Fitting a nanobody to bacteriophage Gp15

The site on bacteriophage Gp15 protein poses a mixed chemical problem. Its helices carry acidic side chains alongside aromatic and aliphatic ones, and a neighbouring glycine-containing loop offers bare backbone. A binder has to cover the greasy parts while giving any polar group it buries a partner. Here, a script made substitutions in a 121-residue nanobody, building each design on the best so far, the current lead. All structures and effects on binding were computed, not measured.

Target sequence: MMIEKPPASVEVGGIFYEVNTDFRTMVEIENLIVDKSVTEEQRAFAKEIMQYNPDFSFEEACANAKYHEALTLFYKGGIPEDLEGAIEKLVWFYGCGKPGINGNQEKPGKKPLYSYRHDFDYINAGFIQDYKLDLLEVESLHWWKFVSLFSALRDDCKIREIMGYRGADTKGMDKEQRKFVKEMQKRYALPEDELTAEEEELKNKLREALLNGGDVSRILK

Starting nanobody: QVQLVESGGGLVQAGGSLRLSCAASGFTFFLRDMYWYRQAPGKEREWVAAIDTSGSRKRYADSVKGRFTISRDNAKNTVYLQMNSLKPEDTAVYYCNVQFSFGFSNLKSYWGQGTQVTVSA

Co-folded model of the target and the binder:
């Protein structure tokens, strides 16, 4: 069995591009794509895109703006000219080189089990507990290694307990168990953004594309 | 339309300094990340530095980290590369770059004509 280092570059159209491999970059990209509303800068970019592409809806242009910003974060020396290929490699890298990896949505429910932004203290506490590794102190940590370590956290880590409550299906529990689990689900509920219906739909489309290794056409439609 | 004009190159002794400028026009400058690349004779063009839209995030190739500083002035549509502690290996034509997208159907890279930097031993 060979053990290989996680990649520091990706190949698009026969050309190798250096990428930002640190877990903080991927966390920022995830926040940008799935956790935040459209910024004023993204709106300005979207309006410019619509000037050149009058068939684009505002929602499609905003999706373009978000993915362009993500690509500028991911690629060190600029975005590959093949935008479809560039996005495919970002999604591939996010999924640790495995199609269909979905650590944040282990169940068919639509809510995530954790948020790097909101759960960071619990996640870091687990890393300190299990690995003696303070994520605030590391100079760099490759995204694939971070994901591997996160998935291997022991069951007695608080973040694992919280994820267990968030993902629990209370159907079939007795009355006492259901009451307790529902109370824990409320206590540890992730905050909900105040989004318009259109922004919520955009967020759901972008999340699905990122988490499922999606088709670029799904992002643009 | 999109134009990038580099200046500030020249001949300098090892250990010296140069400041490159790139004047940009024909696009919405404050919405675009800007890049510096260089190309030595007989080698492929290589990335040197990048700066985000506001100037708050700056990135450098390992070979120049600590010696080069990228900056921008959005009021003047200009990006800069301050090069200190220059080495003969820094000898190259330096290019300013921007990528302008017209949606996902069309991405184009725009390059200036370049400015020669020559570092003598």
């Amino acid at each position: 069995m060979m053990i290989e280092k996680p990649p520091a570059s990706v190949e698009v159209g026969g050309i190798f591009y250096e990428v930002n491999t640190d877990f903080r970059t991927m966390v920022e990209i995830e926040n940008l794509i799935v956790d935040k509303s459209v910024t004023e800068e993204q709106r300005a970019f979207a309006k410019e895109i619509m000037q050149y592409n009058p068939d684009f809806s505002f929602e499609e242009a905003c999706a373009n703006a978000k993915y362009h910003e993500a690509l500028t974060l991911f690629y060190k020396g600029g975005i590959p000219e093949d935008l479809e290929g560039a996005i495919e490699k970002l999604v591939w890298f996010y999924g640790c080189g495995k199609p269909g990896i979905n650590g944040n949505q282990e169940k068919p429910g639509k809510k995530p089990l954790y948020s790097y932004r909101h759960d960071f203290d619990y996640i870091n506490a687990g890393f300190i507990q299990d690995y003696k590794l303070d994520l605030l102190e590391v100079e760099s940590l490759h995204w694939w290694k971070f994901v591997s370590l996160f998935s291997a956290l022991r069951d007695d880590c608080k973040i694992r307990e919280i994820m267990g409550y968030r993902g629990a299906d209370t159907k079939g529990m007795d009355k006492e168990q259901r009451k307790f689990v529902k109370e824990m689900q409320k206590r540890y509920a992730l905050p909900e953004d105040e989004l318009t219906a259109e922004e919520e739909e955009l967020k759901n489309k972008l999340r699905e594309a990122l988490l499922n290794g999606g088709d670029v056409s799904r992002i643009l439609k | 339309q999109v134009q990038l004009v580099e200046s500030g190159g020249g001949l300098v002794q090892a250990g010296g300094s140069l400041r490159l400028s790139c004047a940009a026009s024909g696009f919405t400058f404050f919405l675009r990340d800007m890049y510096w690349y260089r190309q030595a004779p007989g080698k492929e063009r290589e990335w040197v530095a990048a700066i985000d839209t506001s100037g708050s995030r700056k990135r450098y190739a390992d070979s120049v980290k600590g010696r080069f500083t990228i900056s921008r002035d959005n009021a003047k549509n200009t990006v800069y590369l301050q090069m200190n502690s220059l080495k003969p290996e820094d000898t190259a034509v330096y290019y300013c770059n921007v990528q302008f997208s017209f949606g996902f159907s069309n991405l184009k890279s725009y390059w200036g004509q370049g400015t020669q930097v020559t570092v003598s031993a």

Numbering runs sequentially along each chain, without an antibody scheme. Substitutions always refer to the nanobody, whose binding loops are CDR1, CDR2 and CDR3.

The first design was Tyr35→His, in CDR1, where the tyrosine lay against target Gly77 and Gly78. In the prediction, the binder ended up binding far worse, and no reliable docked arrangement emerged. Glycines let a flat ring approach the backbone closely, and the smaller, more polar histidine may have covered that surface poorly.

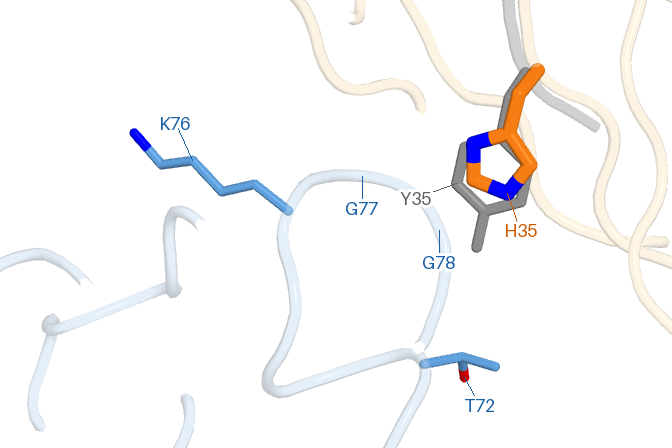
Tyr35→His beside target Thr72, Lys76, Gly77 and Gly78, with the old side chain gray, the new one orange and target residues blue. Throughout, dashed lines are the polar contacts of just the one model drawn; the description keeps to bonds found in a majority of the models.

Tyr35→Arg/Gly103→Arg replaced the same ring, along with a CDR3 glycine that grazed target Asn53. Per the model, the pair severely impaired recognition of the target. The nanobody again could not be placed with confidence. Losing the tyrosine was a plausible cause, though the second arginine could have contributed.

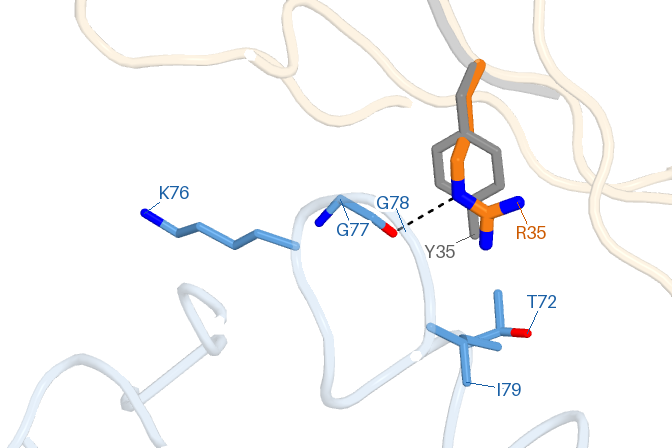
Tyr35→Arg near target Thr72, Lys76, Gly77, Gly78 and Ile79.

Next came Arg59→Pro/Phe100→Tyr/Gly103→Arg/Leu107→Arg. In CDR2, Arg59 hydrogen-bonded to the backbone of target Thr72 and Tyr75 and rested on Lys76. In CDR3, Phe100 lay against target Glu48, Gly103 skimmed Asn53, and Leu107 met Ile79 and Leu83. Predicted binding came out far weaker than for the current lead, with no dependable complex. Proline cannot supply arginine's hydrogen bonds, and a charge suits a greasy patch poorly, but no single cause could be separated.

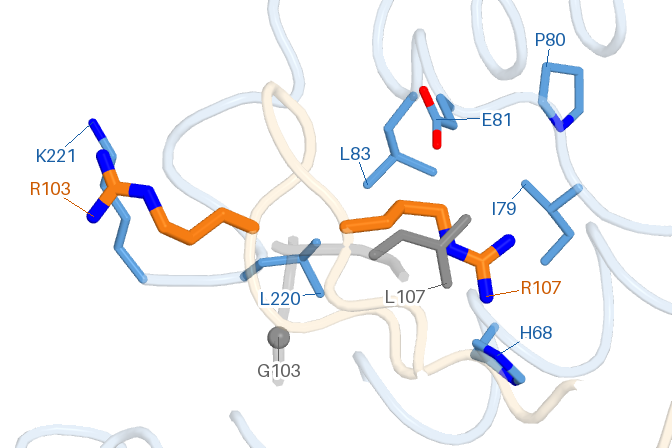
Leu107→Arg and Gly103→Arg with target His68, Ile79, Glu81, Leu83 and Leu220.

Phe30→Arg/Phe102→Gln exchanged a CDR1 ring that brushed target Glu41 and a CDR3 ring that sat on target Tyr52. Following this change, the nanobody was predicted to bind more strongly, and it became the current lead. Gln102 stayed on Tyr52 and Arg30 grazed target Ala44, while Arg59 lost its bond to the target's Tyr75 backbone. These contacts did not explain the gain, although a positive charge near an acidic helix may have helped.

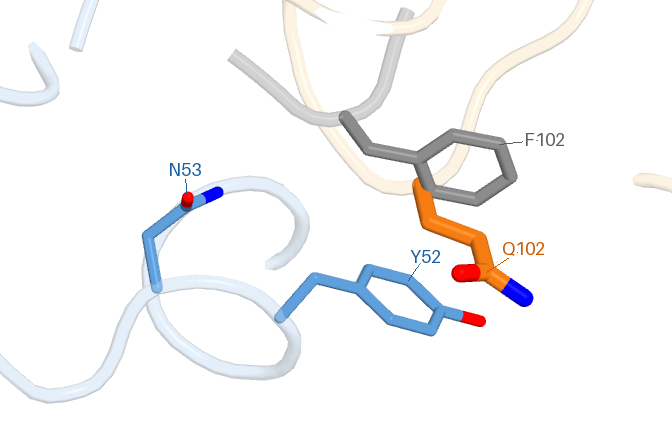
Phe102→Gln beside target Tyr52 and Asn53.

Asp33→Tyr altered a CDR1 residue that, in this lead, only just reached target Thr72. The variant's computed affinity was higher, so the tyrosine was carried forward. Its ring settled against Thr72, probably covering the threonine more fully than the short, charged aspartate had in this setting.

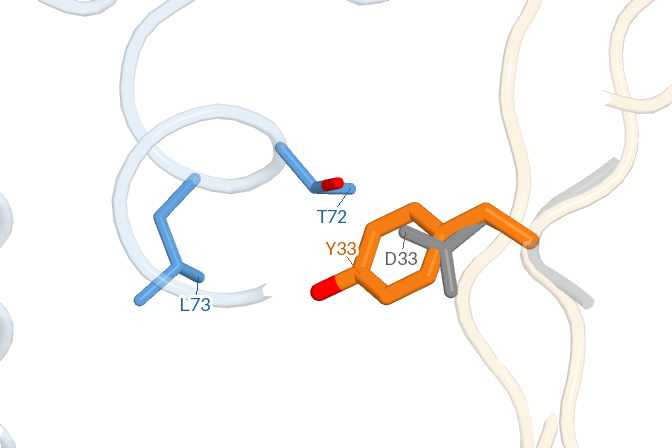
Asp33→Tyr beside target Thr72 and Leu73.

Gln99→Glu changed a CDR3 residue that nestled against target Gly78 and Ile79 and hydrogen-bonded to the Ile79 backbone. After this substitution, the model showed a large loss in affinity and found no trustworthy binding position. Glutamate has nearly the same shape as glutamine, but it cannot donate a hydrogen bond, and its charge was probably costly to bury against backbone.

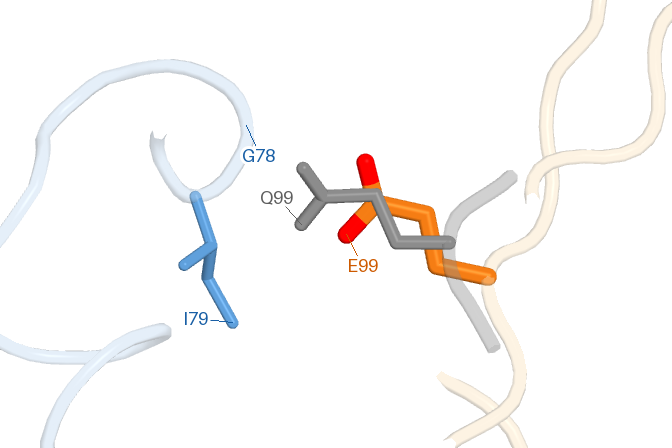
Gln99→Glu beside target Gly78 and Ile79.

Ser101→Arg lengthened a CDR3 side chain that rested on target His68. The modelled binder ended up binding far worse. Arginine reached target Ile49 and Leu83 and hydrogen-bonded to Asn64, and Arg59 gained bonds to the target backbone. However, Thr28 lost its bond to target Glu48, Arg32 left target Phe45, and framework Tyr37 lost its bond to target Gly77. Replacing the serine apparently unsettled the fit elsewhere, outweighing the new contacts.

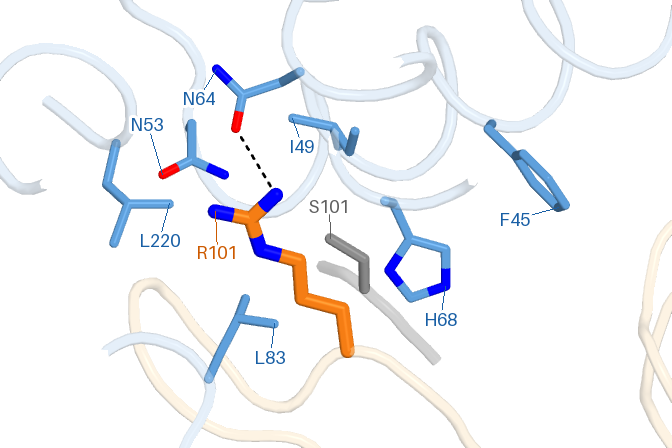
Ser101→Arg among target Phe45, Ile49, Asn64, His68 and Leu83.

Leu31→Ala/Tyr33→Pro/Ser101→Tyr/Leu107→Phe changed residues touching target Ala44, Thr72, His68 and Ile79, respectively. Per the model, this set greatly impaired recognition. Tyr101 engaged target Phe45, Asn64 and His68, and Phe107 spread over Ile79, Glu81 and Leu83. But Ala31 held no lasting contact, Pro33 hardly reached Thr72, and the links from Thr28, Arg32 and Thr53 to target Glu48, Phe45 and Glu41 broke. A larger CDR3 footprint seemingly could not repay the weakened CDR1 and CDR2 contacts.

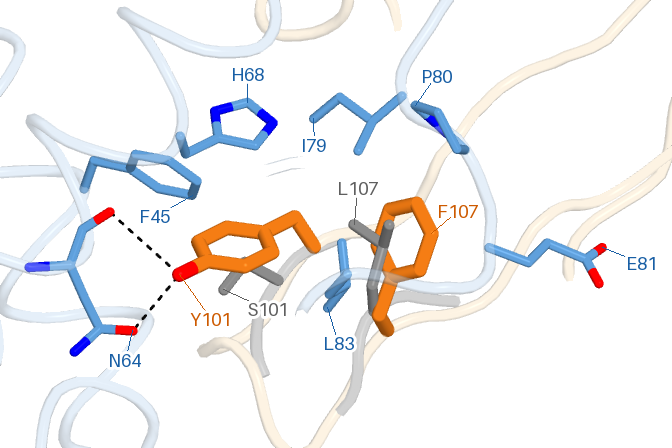
Ser101→Tyr and Leu107→Phe with target Phe45, Asn64, His68, Ile79, Glu81 and Leu83.

Arg30→Phe/Tyr33→Asp/Gln102→Phe/Leu107→Gly restored three starting residues and removed the leucine that met target Ile79. Arg30 had skimmed target Glu41 and Ala44, Tyr33 had covered Thr72, and Gln102 had lain on Tyr52, its backbone bonded to Asn53. With these substitutions, predicted binding was far weaker than for the current lead. The nanobody shifted, and Phe102 moved into a patch including target Tyr67, Leu71 and Ile87. Gln99 stopped packing on target Ile79, and Thr28 lost its bond to Glu48. The leucine may have helped hold CDR3 in register, but the design also undid earlier gains.

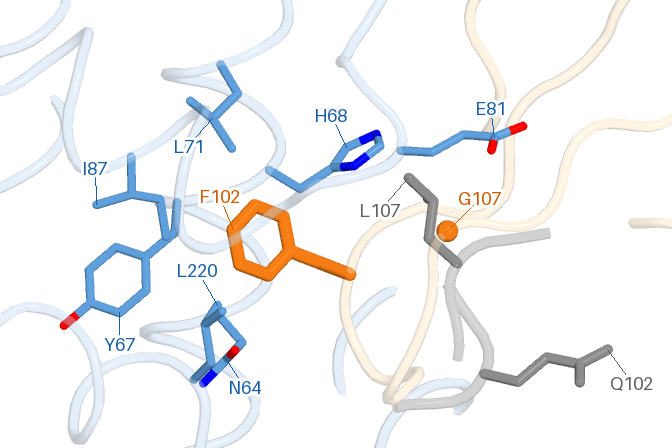
Gln102→Phe and Leu107→Gly, with the old binder overlaid on the new pose, near target Tyr67, His68, Leu71, Glu81 and Ile87.

In Leu31→His/Tyr33→Lys/Ser101→Tyr/Phe104→Val, the first three original residues touched target Ala44, Thr72 and His68, while CDR3's Phe104 lay against Asn64, Tyr67 and Leu220. The resulting nanobody was predicted to bind more weakly. Lys33 hydrogen-bonded to target Thr72 and Tyr101 made broad contact, but His31 found no stable partner and Val104 kept only Leu220. Thr28 and Arg32 again lost their holds on target Glu48 and Phe45, a pattern common to every enlargement of Ser101.

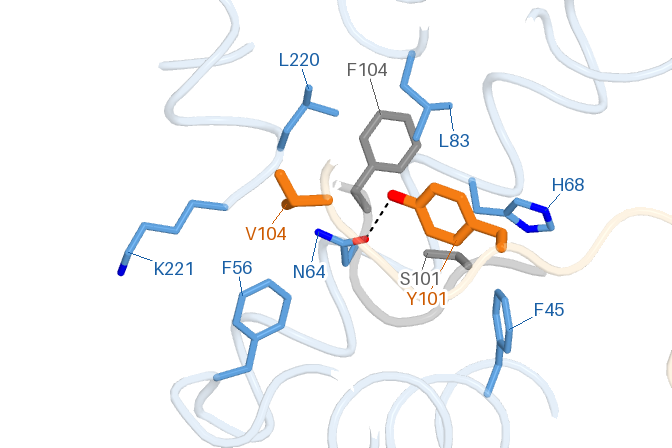
Phe104→Val and Ser101→Tyr with target Phe45, Phe56, Asn64, His68, Leu83 and Leu220.

Ser101→Ala/Gly103→Leu altered the serine on target His68 and the glycine that grazed Ile49 and Asn53. This variant's computed affinity was much lower. Ala101 stayed on His68 and Leu103 reached target Asn53 and Phe56, yet the bond from Thr28 to target Glu48 vanished. Bulk at 101 was therefore not the only route to that loss. The missing hydroxyl or a less flexible loop might have been responsible.

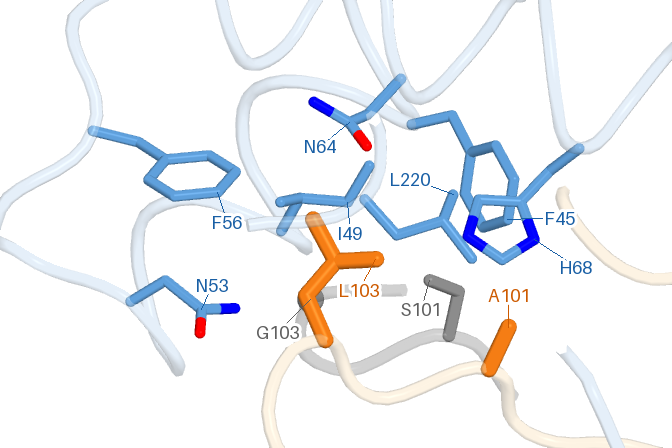
Gly103→Leu and Ser101→Ala with target Ile49, Asn53, Phe56, Asn64 and His68.

Arg30→Asn/Tyr35→Asn/Ala50→Val/Ser105→Asn replaced the ring on target Gly77 and Gly78, plus residues in light contact with target Glu41 and Ala44 (Arg30), Lys76 (Ala50, in CDR2) and Leu220 (Ser105, in CDR3). The model showed a steep loss in affinity, with no convincing docked structure. The effects could not be separated, but the result matched the other designs lacking Tyr35.

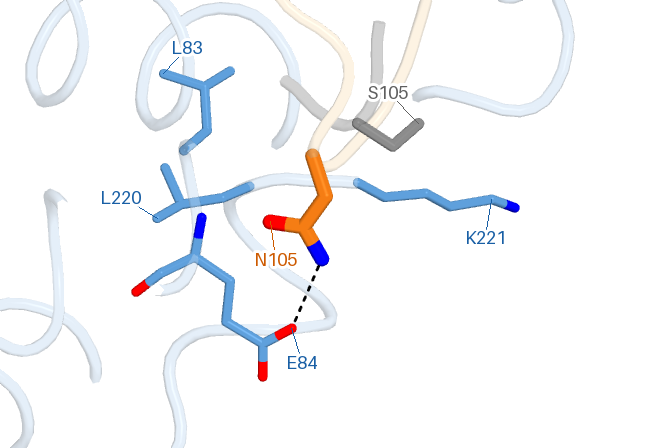
Ser105→Asn near target Leu83, Glu84, Leu220 and Lys221.

Phe27→Tyr/Leu31→Val/Tyr33→Asp/Gln102→Phe combined two new CDR1 residues with two reversions. Phe27 had no consistent partner, Leu31 touched target Ala44, Tyr33 covered Thr72, and Gln102 met Tyr52 and Asn53. In the prediction, the binder ended up binding better and became the current lead. Tyr27 brushed target Glu48, Val31 sat against Glu41 and Phe45, Asp33 stayed on Thr72, and Phe102 contacted Ile49, Tyr52 and Asn53. Arg30 gained a salt bridge to target Glu40, and Thr28 added a backbone hydrogen bond to Glu48. CDR1 appeared better seated on the acidic helix, though no one substitution could take the credit.

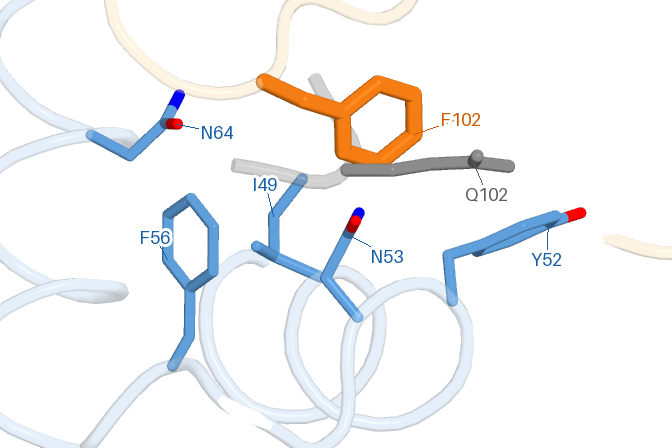
Gln102→Phe, with the old binder overlaid on the new pose, beside target Ile49, Tyr52, Asn53, Phe56 and Asn64.

Arg30→Tyr/Gly103→Asn changed the arginine paired with target Glu40 and a glycine whose backbone now bonded to target Asn64. Per the model, recognition was left about as it was, and the lead stayed unchanged. Tyr30 only grazed target Glu41 and Ala44, while Asn103 kept the backbone bond. Phe100 lost contact with target Glu48 and Tyr52, but Ser101 regained His68 and Phe104 reached Phe56, so gains and losses may have cancelled.

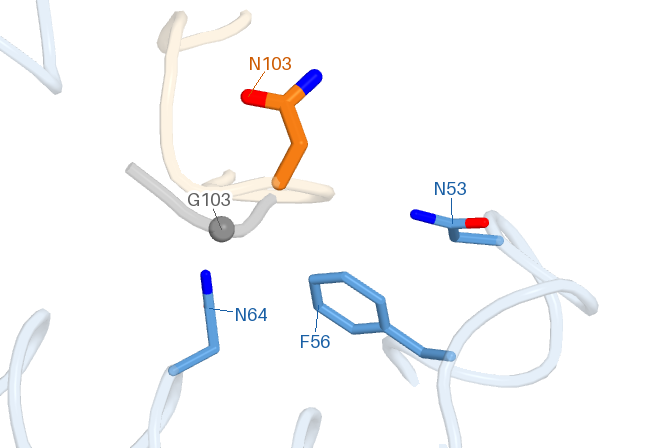
Gly103→Asn near target Asn53, Phe56 and Asn64.

The best design overall differed from the start only by Phe27→Tyr/Phe30→Arg/Leu31→Val. Its interface was modelled with confidence, and its predicted binding was far better than the starting nanobody's.

Best design: QVQLVESGGGLVQAGGSLRLSCAASGYTFRVRDMYWYRQAPGKEREWVAAIDTSGSRKRYADSVKGRFTISRDNAKNTVYLQMNSLKPEDTAVYYCNVQFSFGFSNLKSYWGQGTQVTVSA

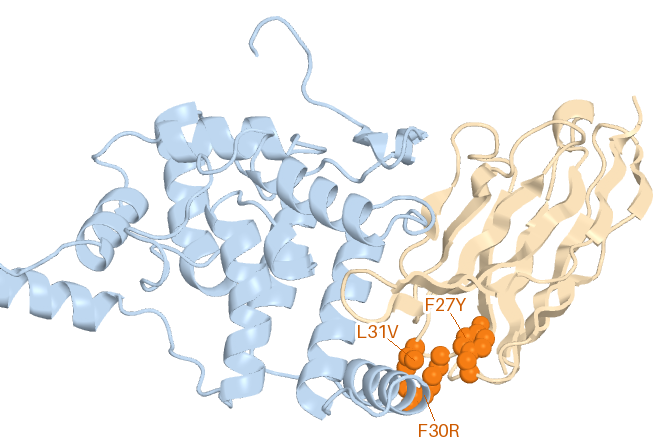
The final complex, with the target pale blue, the binder pale orange and side chains that differ from the start shown as orange spheres.

The predictions favor a binder that holds both the target's glycine loop and its acidic helix. At the loop, they favor tyrosine at binder position 35 and neutral glutamine at 99, with Tyr37, Trp47 and Arg59 alongside. At the helix, they favor Thr28 and Arg32 facing target Glu48, and a compact hydrophobic residue at 31. Arg30 can pair with target Glu40, although that salt bridge appeared dispensable, and position 33 accepted tyrosine or aspartate depending on its neighbours.

In CDR3, the favored pattern is serine at 101, glycine or possibly asparagine at 103, and hydrophobic side chains at 100, 104 and 107, with phenylalanine or glutamine at 102 against target Tyr52. The predictions argue against replacing Tyr35, charging position 99, or adding CDR3 contacts at the expense of CDR1. Every weaker design that still docked had lost the bond between binder Thr28 and target Glu48.